# Design review: a minibinder against aspartate kinase

The target was aspartate kinase from Oscillospiraceae, possibly a single domain of the enzyme.

Target sequence: MIKTITDIEFFPEVAIVTLNNIPNTPSSIANILSVIAENGISIDMISQTEPYKDKINLSFTLSQDDLSEVIGLTGKFKSLAPSIKADINGNNTKILLSGDGMRSESGVAAELFSLFAKENIRVKLITTAETEISCLIDIKDVEAAKKILL

Starting minibinder: MKIKLEPKASENVAEFYIDDDNRVYAYYDKDEGEVDAFPVYDDYELTEEDEEEIEELAKEVFR

The two are predicted to dock like this:
Amino acid sequence: MIKTITDIEFFPEVAIVTLNNIPNTPSSIANILSVIAENGISIDMISQTEPYKDKINLSFTLSQDDLSEVIGLTGKFKSLAPSIKADINGNNTKILLSGDGMRSESGVAAELFSLFAKENIRVKLITTAETEISCLIDIKDVEAAKKILL
Amino acid sequence: MKIKLEPKASENVAEFYIDDDNRVYAYYDKDEGEVDAFPVYDDYELTEEDEEEIEELAKEVFR
């Protein structure tokens, strides 16, 4: 399992935005992303919840340098749909774990999260690809994460 | 002063520090006349008293 992960990178100063109570329509996500793009904000990790009572939640990450600007867009998000509530914070770190062996190896994510659980490290957001896992954690947990990963 | 305004306010967002180490952004909704506060650390619990003071200060900044 450890040989499956060949590279581990830490990216500090990441902000996360979660927009709650988004109407479950395809135009909702498209309009939100257009507002962000029109304001020159680059986003990285993106995750959407399964719809519940015809509402969805969207989480995405960005550089903490853009945190005040995205907070300034909360009025525009609400004008798209008045039900939207924003939760926004910073001082997060993204951990990018990668390795070509992950393409064919099952259980890598399970082992990683077992290690995090032993150190009581809460993962705020996870995204995966065939050879990559990205995890967002609070800055307070970075030293513990380094101990178990490096 | 417990709550300090940082000089880098934007058109609708003000930046505050509480007790020197807890950064809080305040969004001013000009149409509703309301303020929303966003602590940078998500584990930081903003007291009602501090939230009210931030709201008053932010409204003054964006008057």

All structures and binding outcomes here were computed, with no affinity measurements behind them.

## N12Y, V13F, Y25F and Y27R

The candidate with N12Y, V13F, Y25F and Y27R looked like a far worse binder in prediction than the starting design, which remained the baseline. In that design, the binder's Val13, Tyr25 and Tyr27 all packed against Ile71 on a target helix. Asn12 and Tyr27 also hydrogen-bonded to the backbone of the target's Gly72 and Gly75, respectively. The candidate could not be placed reliably. Added bulk and charge may have spoiled the fit along the helix, but no single mutation could be blamed.

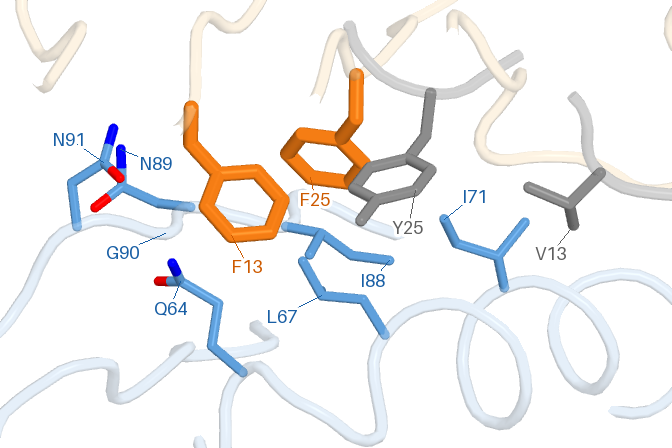
Y25F and V13F near the target's Leu67, Ile71 and Ile88, with old side chains in gray, new ones in orange and target residues in blue. Only one of the repeated predictions is pictured each time, with dashes for its possible hydrogen bonds; the text follows the consensus of the predictions, so the two can differ.

## D36E

D36E was a predicted improvement and became the baseline. Asp36, on the binder's fourth strand, had made no lasting contact, whereas Glu36 formed a salt bridge with the target's Lys78. The extra methylene probably brought the carboxylate within reach. The binder's Tyr27 also gained packing against target Thr74. These gains apparently outweighed losses in a binder loop, where Val40 stopped packing against target Gly90 and Asn91, and Tyr41 lost its hydrogen bond to Asn91.

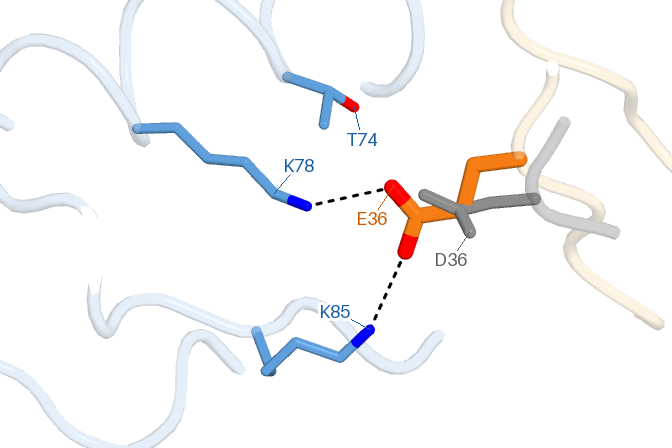
D36E with the target's Thr74, Lys78 and Lys85.

## R23K

With R23K, predicted binding stayed about where it was, so the baseline kept its arginine. On the binder's third strand, both side chains only grazed the target's Gln64. Exchanging one long, positive residue for another seemed to matter little at this edge of the interface.

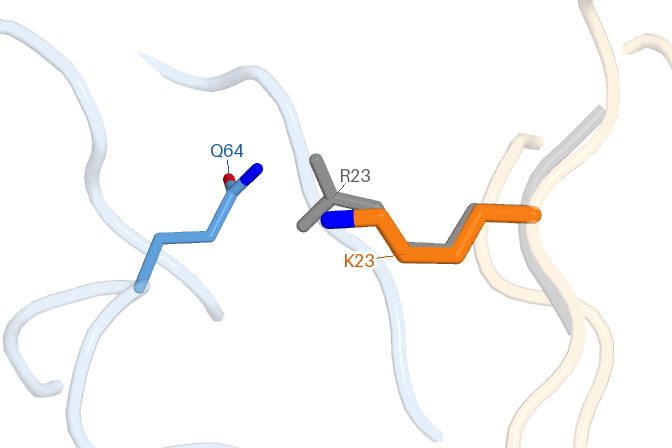
R23K beside the target's Gln64.

## N12T, Y25W and D42K

Together, N12T, Y25W and D42K were expected to make binding much weaker, and they were dropped. No dependable binding arrangement emerged. In the baseline, the binder's Asp42 formed a salt bridge with target Lys124, which a lysine would tend to repel. Tryptophan may also have crowded the space Tyr25 occupied against target Leu67, Ser68 and Ile71, and threonine may have been too short to replace Asn12's hydrogen bond. These possibilities could not be separated.

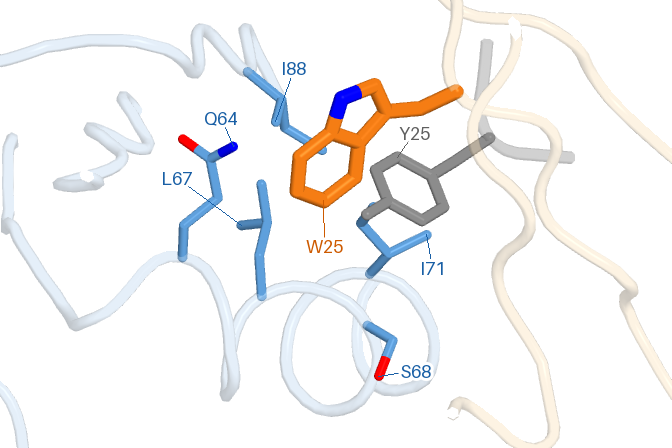
Y25W with the target's Gln64, Leu67, Ser68, Ile71 and Ile88.

## M1E and D42E

The M1E and D42E candidate was modelled as a better binder and replaced the baseline. The binder's loop residue Asp42 had hydrogen-bonded to target Asn89 and paired with Lys124, while lying near the like-charged Asp138. Glu42 kept both favorable interactions, added a salt bridge to target Arg122 and, in this model, avoided Asp138. Binder position 1 had no stable contact before or after. Longer reach at 42 was thus the more plausible explanation, although neither mutation was tested alone.

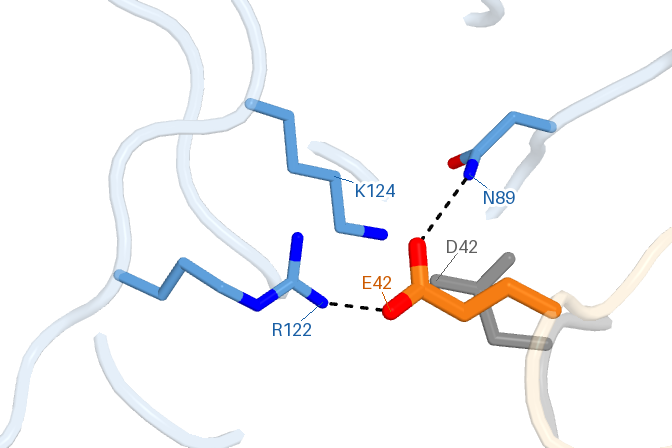
D42E with the target's Asn89, Arg122 and Lys124.

## Y25R, F38A, E42F and D43L

Combining Y25R, F38A, E42F and D43L brought a large predicted regression, and the baseline stood. The candidate's position on the target was uncertain. The binder's Phe38, on the fourth strand, had packed against target Ile71, Ala86 and Ile88, a hydrophobic patch that alanine would leave largely uncovered. Arginine at 25 brought charge to the same greasy surface, while phenylalanine at 42 could form no salt bridges. Binder Asp43 had only brushed target Lys140. Any of several losses could have contributed.

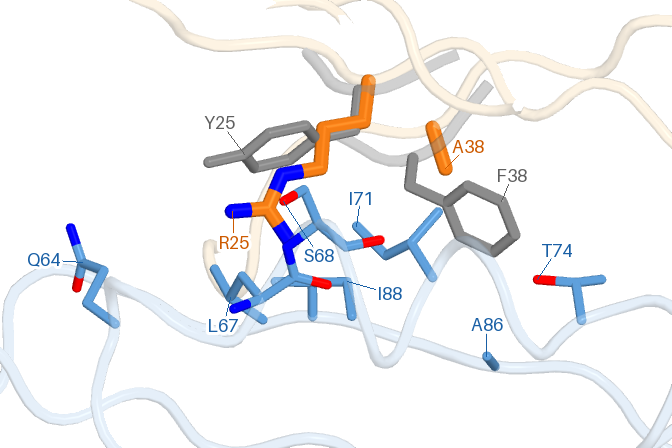
Y25R and F38A, laid onto the earlier design's pose, with target residues including Leu67, Ile71, Ala86 and Ile88.

## A9K

A9K left computed binding essentially unchanged and was not adopted. Neither alanine nor lysine at this position on the binder's first strand held a contact with the target, so the added charge apparently had no partner.

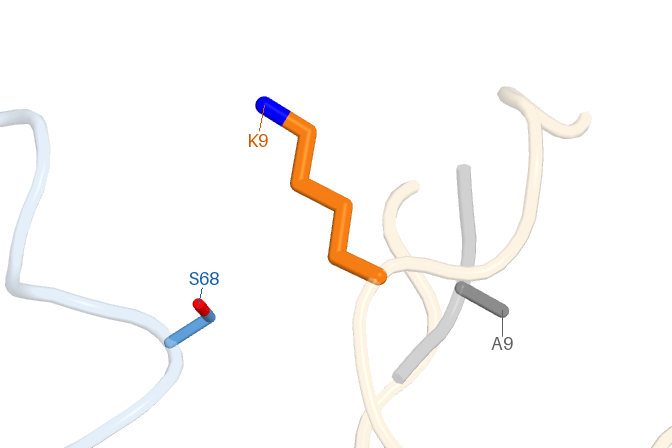
A9K near the target's Ser68.

## P7G and K30Y

The expectation for P7G with K30Y was much weaker binding, and the pair was set aside. The candidate had no well-defined placement, yet neither Pro7 on the binder's first strand nor Lys30 in a binder loop had been in steady contact with the target. The contacts did not explain the result. An indirect effect on the binder's shape was possible, but unconfirmed.

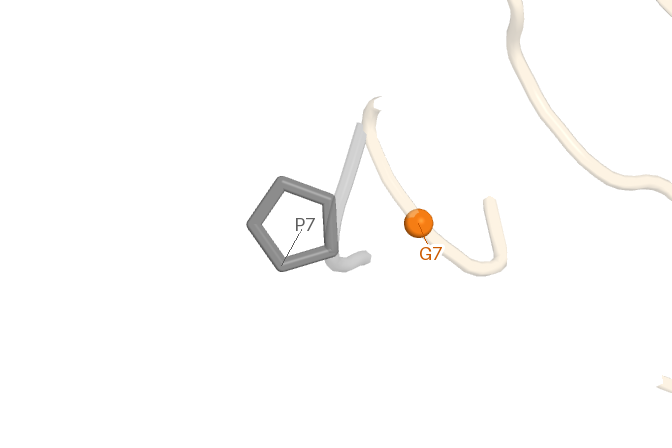
P7G laid onto the earlier design's pose, with no target residue close enough to be drawn.

## S10N and Y17V

The candidate carrying S10N and Y17V looked neither better nor worse in prediction, leaving the baseline in place. On the binder's first strand, Asn10 lightly touched target Ser68 and Glu69, where serine had made no regular contact. Position 17, on the second strand, stayed clear of the target. The binder's Glu42 also picked up packing against target Asn89, but these additions seemed too small to matter.

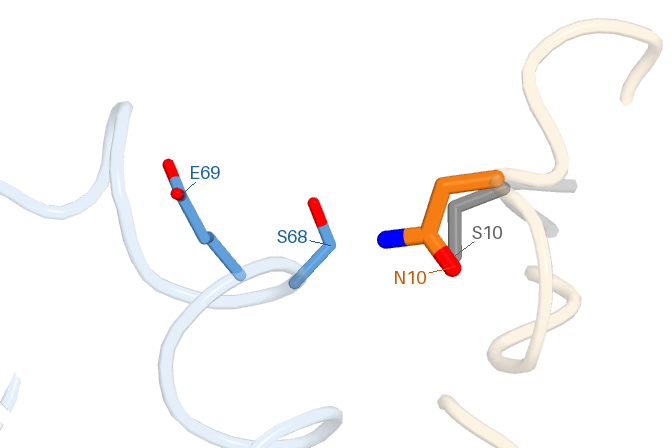
S10N with the target's Ser68 and Glu69.

## N12I and R23Y

N12I with R23Y marked a steep predicted decline and was not kept. The candidate could not be positioned with confidence. Isoleucine lacks the side-chain amide of the binder's Asn12, the loop residue that had hydrogen-bonded to the backbone of target Gly72. Binder Arg23 had only skimmed target Gln64, making position 12 the stronger suspect, though a disruptive tyrosine at 23 could not be excluded.

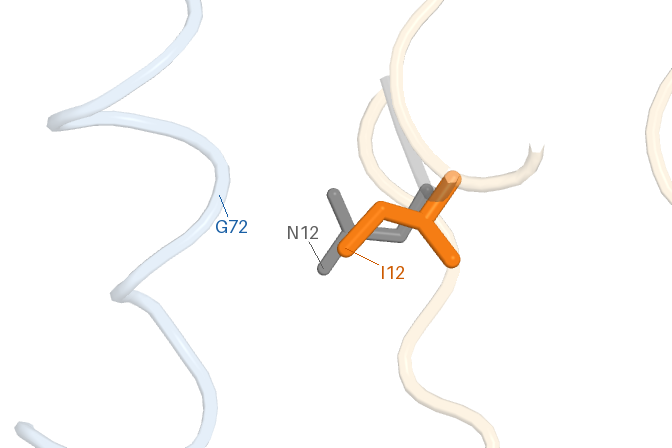
N12I laid onto the earlier design's pose, beside the target's Gly72.

## A9K, S10N, I18V and K30Y

Predicted binding went up with A9K, S10N, I18V and K30Y, and all four entered the baseline. The binder's Asn10 again grazed target Ser68 and Glu69, while positions 9, 18 and 30 had no persistent contact before or after. The contacts therefore explained little. A9K alone and S10N with Y17V had been neutral, and K30Y had been part of a much poorer pair. The gain could have come from I18V on the second strand or from the combination.

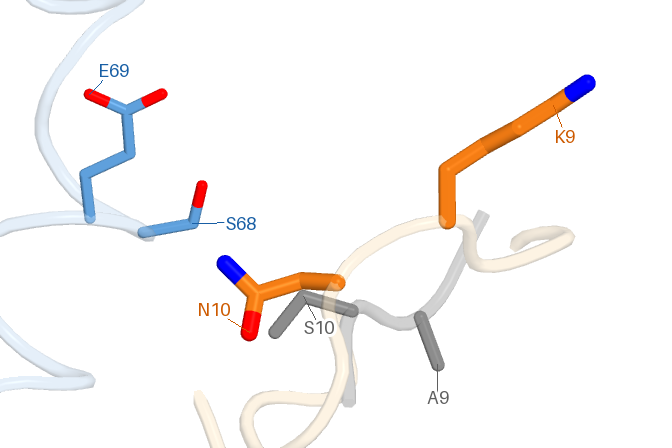
S10N and A9K with the target's Ser68 and Glu69.

## R23H, Y27T and E36D

R23H, Y27T and E36D were expected to weaken binding greatly, and the baseline was retained. Tyr27, on the binder's third strand, had lain across target Ile71, Gly72 and Thr74 and hydrogen-bonded to the Gly75 backbone. The smaller threonine kept only the Ile71 packing. Binder Glu36 had been pairing with target Lys78 and Lys85, but aspartate merely brushed Lys78, consistent with the reach suggested by D36E.

The binder's His23 lost the faint contact with target Gln64, and Glu42 lost its hydrogen bond to target Asn89. New packing between binder Lys9 and target Ser68 evidently did not compensate.

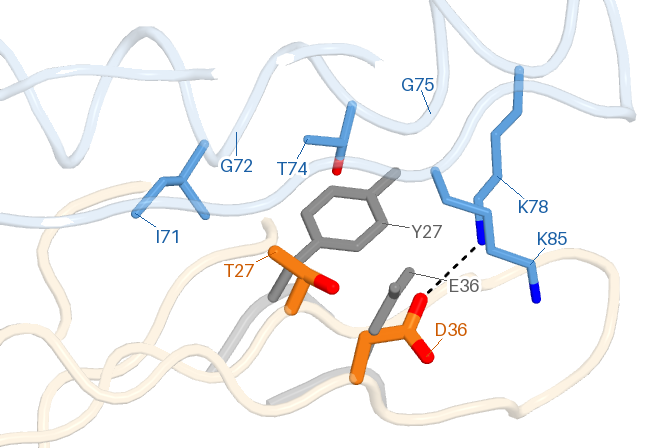
Y27T and E36D with the target's Ile71, Gly72, Thr74, Gly75, Lys78 and Lys85.

## N10Y

The N10Y candidate looked like a worse binder in the modelling, so the baseline kept Asn10. Tyrosine packed against the target's Ser68, where asparagine had only lightly touched Ser68 and Glu69. More packing thus did not mean better predicted binding. Since serine had also been tolerated here, this polar edge may have suited a small side chain better than an aromatic ring.

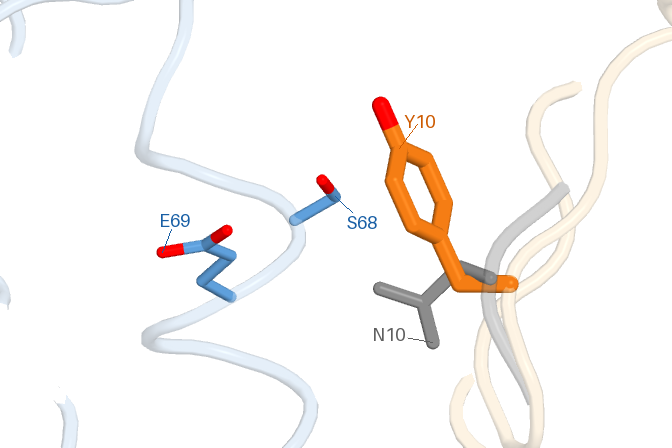
N10Y with the target's Ser68 and Glu69.

## E6L and D21K

E6L with D21K produced no appreciable change in predicted binding and was not carried forward. These positions, on the binder's first and third strands, made no sustained target contact in either design. That probably explained why removing two acids and adding a base had so little effect.

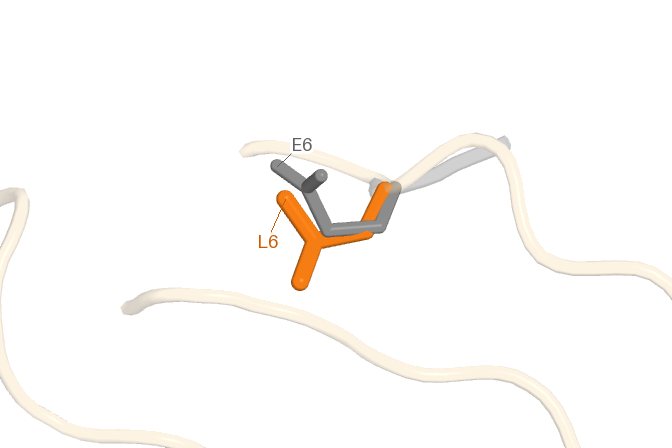
E6L, with no target residue close enough to be drawn.

## E11D, Y27L, A37L and Y41D

Computed binding fell sharply with E11D, Y27L, A37L and Y41D, and the baseline held. No trustworthy pose was found. Leucine at binder position 27 lacked the flat ring and hydroxyl that tyrosine had presented to the target helix, and aspartate replaced the Tyr41 ring that had packed against target Asn91. Binder Glu11 and Ala37 had not engaged the target, although a larger residue at 37 might have disturbed the fold. The cause could not be narrowed to one mutation.

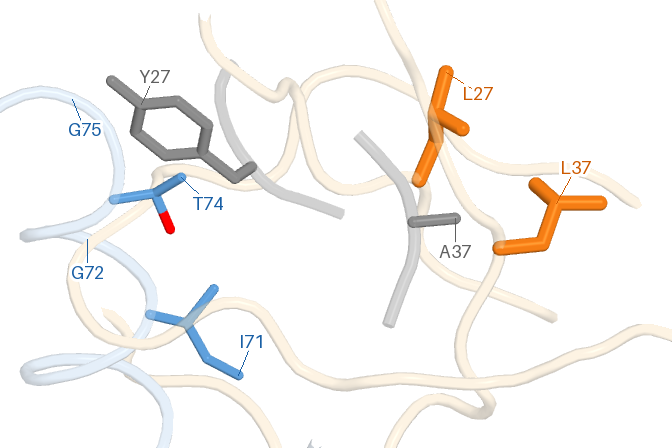
Y27L and A37L, laid onto the earlier design's pose, with the target's Ile71, Gly72, Thr74 and Gly75.

## V13T, E36S and E42R

V13T, E36S and E42R gave reason to expect far weaker binding and were discarded. On the binder's second strand, Thr13 preserved valine's packing against target Ser68 and Ile71, and binder Lys9 gained packing against Ser68. However, binder Ser36 lost the salt bridges to target Lys78 and Lys85. Binder Arg42 only packed against target Asn89, losing the hydrogen bond there and the salt bridges to Arg122 and Lys124. Removing both acids was the likeliest cause, though a more polar residue at 13 may have contributed.

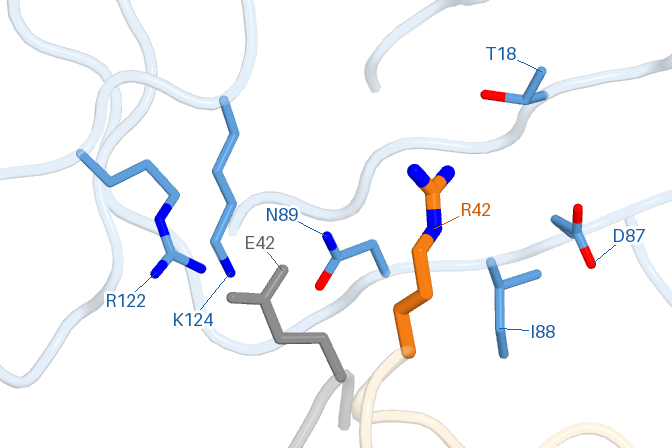
E42R with target residues including Asn89, Arg122 and Lys124.

## P7G, E15L and Y17V

The candidate with P7G, E15L and Y17V was predicted to bind better and became the baseline. None of these positions, on the binder's first two strands, made steady target contact before or after. The only gain was packing between binder Lys9 and target Ser68, which had also appeared in much poorer candidates and was not a sufficient explanation. The mutations may have subtly adjusted the binder's sheet. As with K30Y, the effect of P7G seemed to depend on the surrounding sequence.

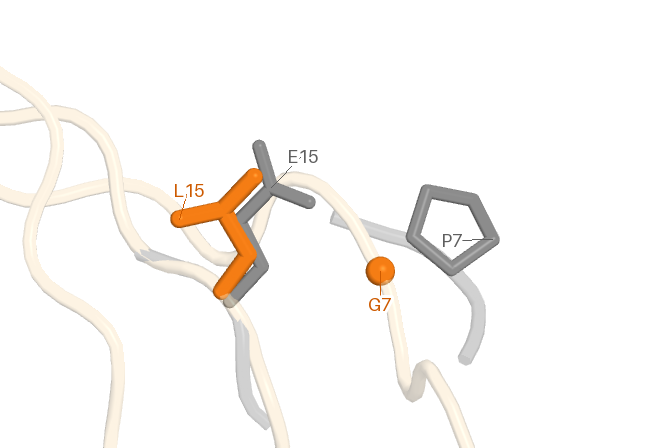
P7G and E15L, with no target residue close enough to be drawn.

## The final design

That candidate was the best overall, with a confidently modelled interface and far better predicted binding than the starting design. It carried M1E, P7G, A9K, S10N, E15L, Y17V, I18V, K30Y, D36E and D42E.

Final minibinder: EKIKLEGKKNENVALFVVDDDNRVYAYYDYDEGEVEAFPVYEDYELTEEDEEEIEELAKEVFR

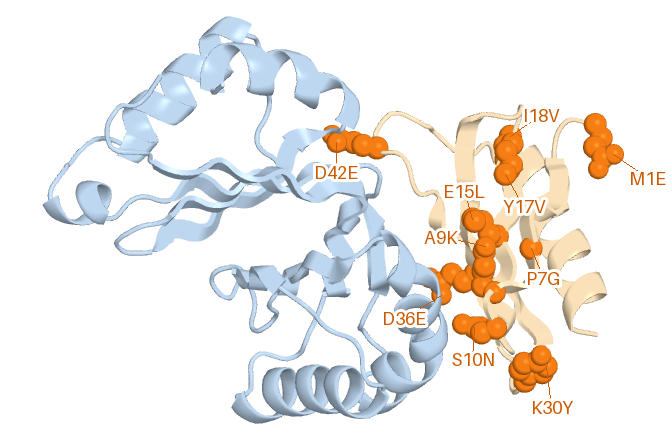
The whole final complex, with the target in pale blue, the binder in pale orange and side chains that differ from the start as orange spheres.

## What this target wants from a binder

The predictions favored a hydrophobic center around the target's Ile71, covered by the binder's Val13 and the aromatic Tyr25, Tyr27 and Phe38, with Phe38 extending to target Ala86 and Ile88. Polar binder side chains met the target helix's backbone: Asn10 hydrogen-bonded to Ser68, Asn12 to Gly72 and Tyr27 to Gly75. Farther along, binder Val40 made a backbone-to-backbone hydrogen bond with target Gly90, and Tyr41 packed against Asn91.

Around that center, the predictions favored acids long enough to reach the target's basic residues. Binder Glu36 paired with Lys78, and Glu42 with Arg122 and Lys124, despite lying near target Asp138 again in the final model. Binder Asp43 paired with Lys140. The evidence was cleanest at 36, where glutamate was tested alone.

The predictions argued against an aromatic ring at binder position 10, shortening or removing the acid at 36, and a basic or hydrophobic residue at 42. Every candidate that replaced Asn12, Val13, Tyr25, Tyr27 or Phe38 also fared far worse, though always with other mutations present. Positions away from the target could help or hurt unexpectedly, and were best judged in the full sequence.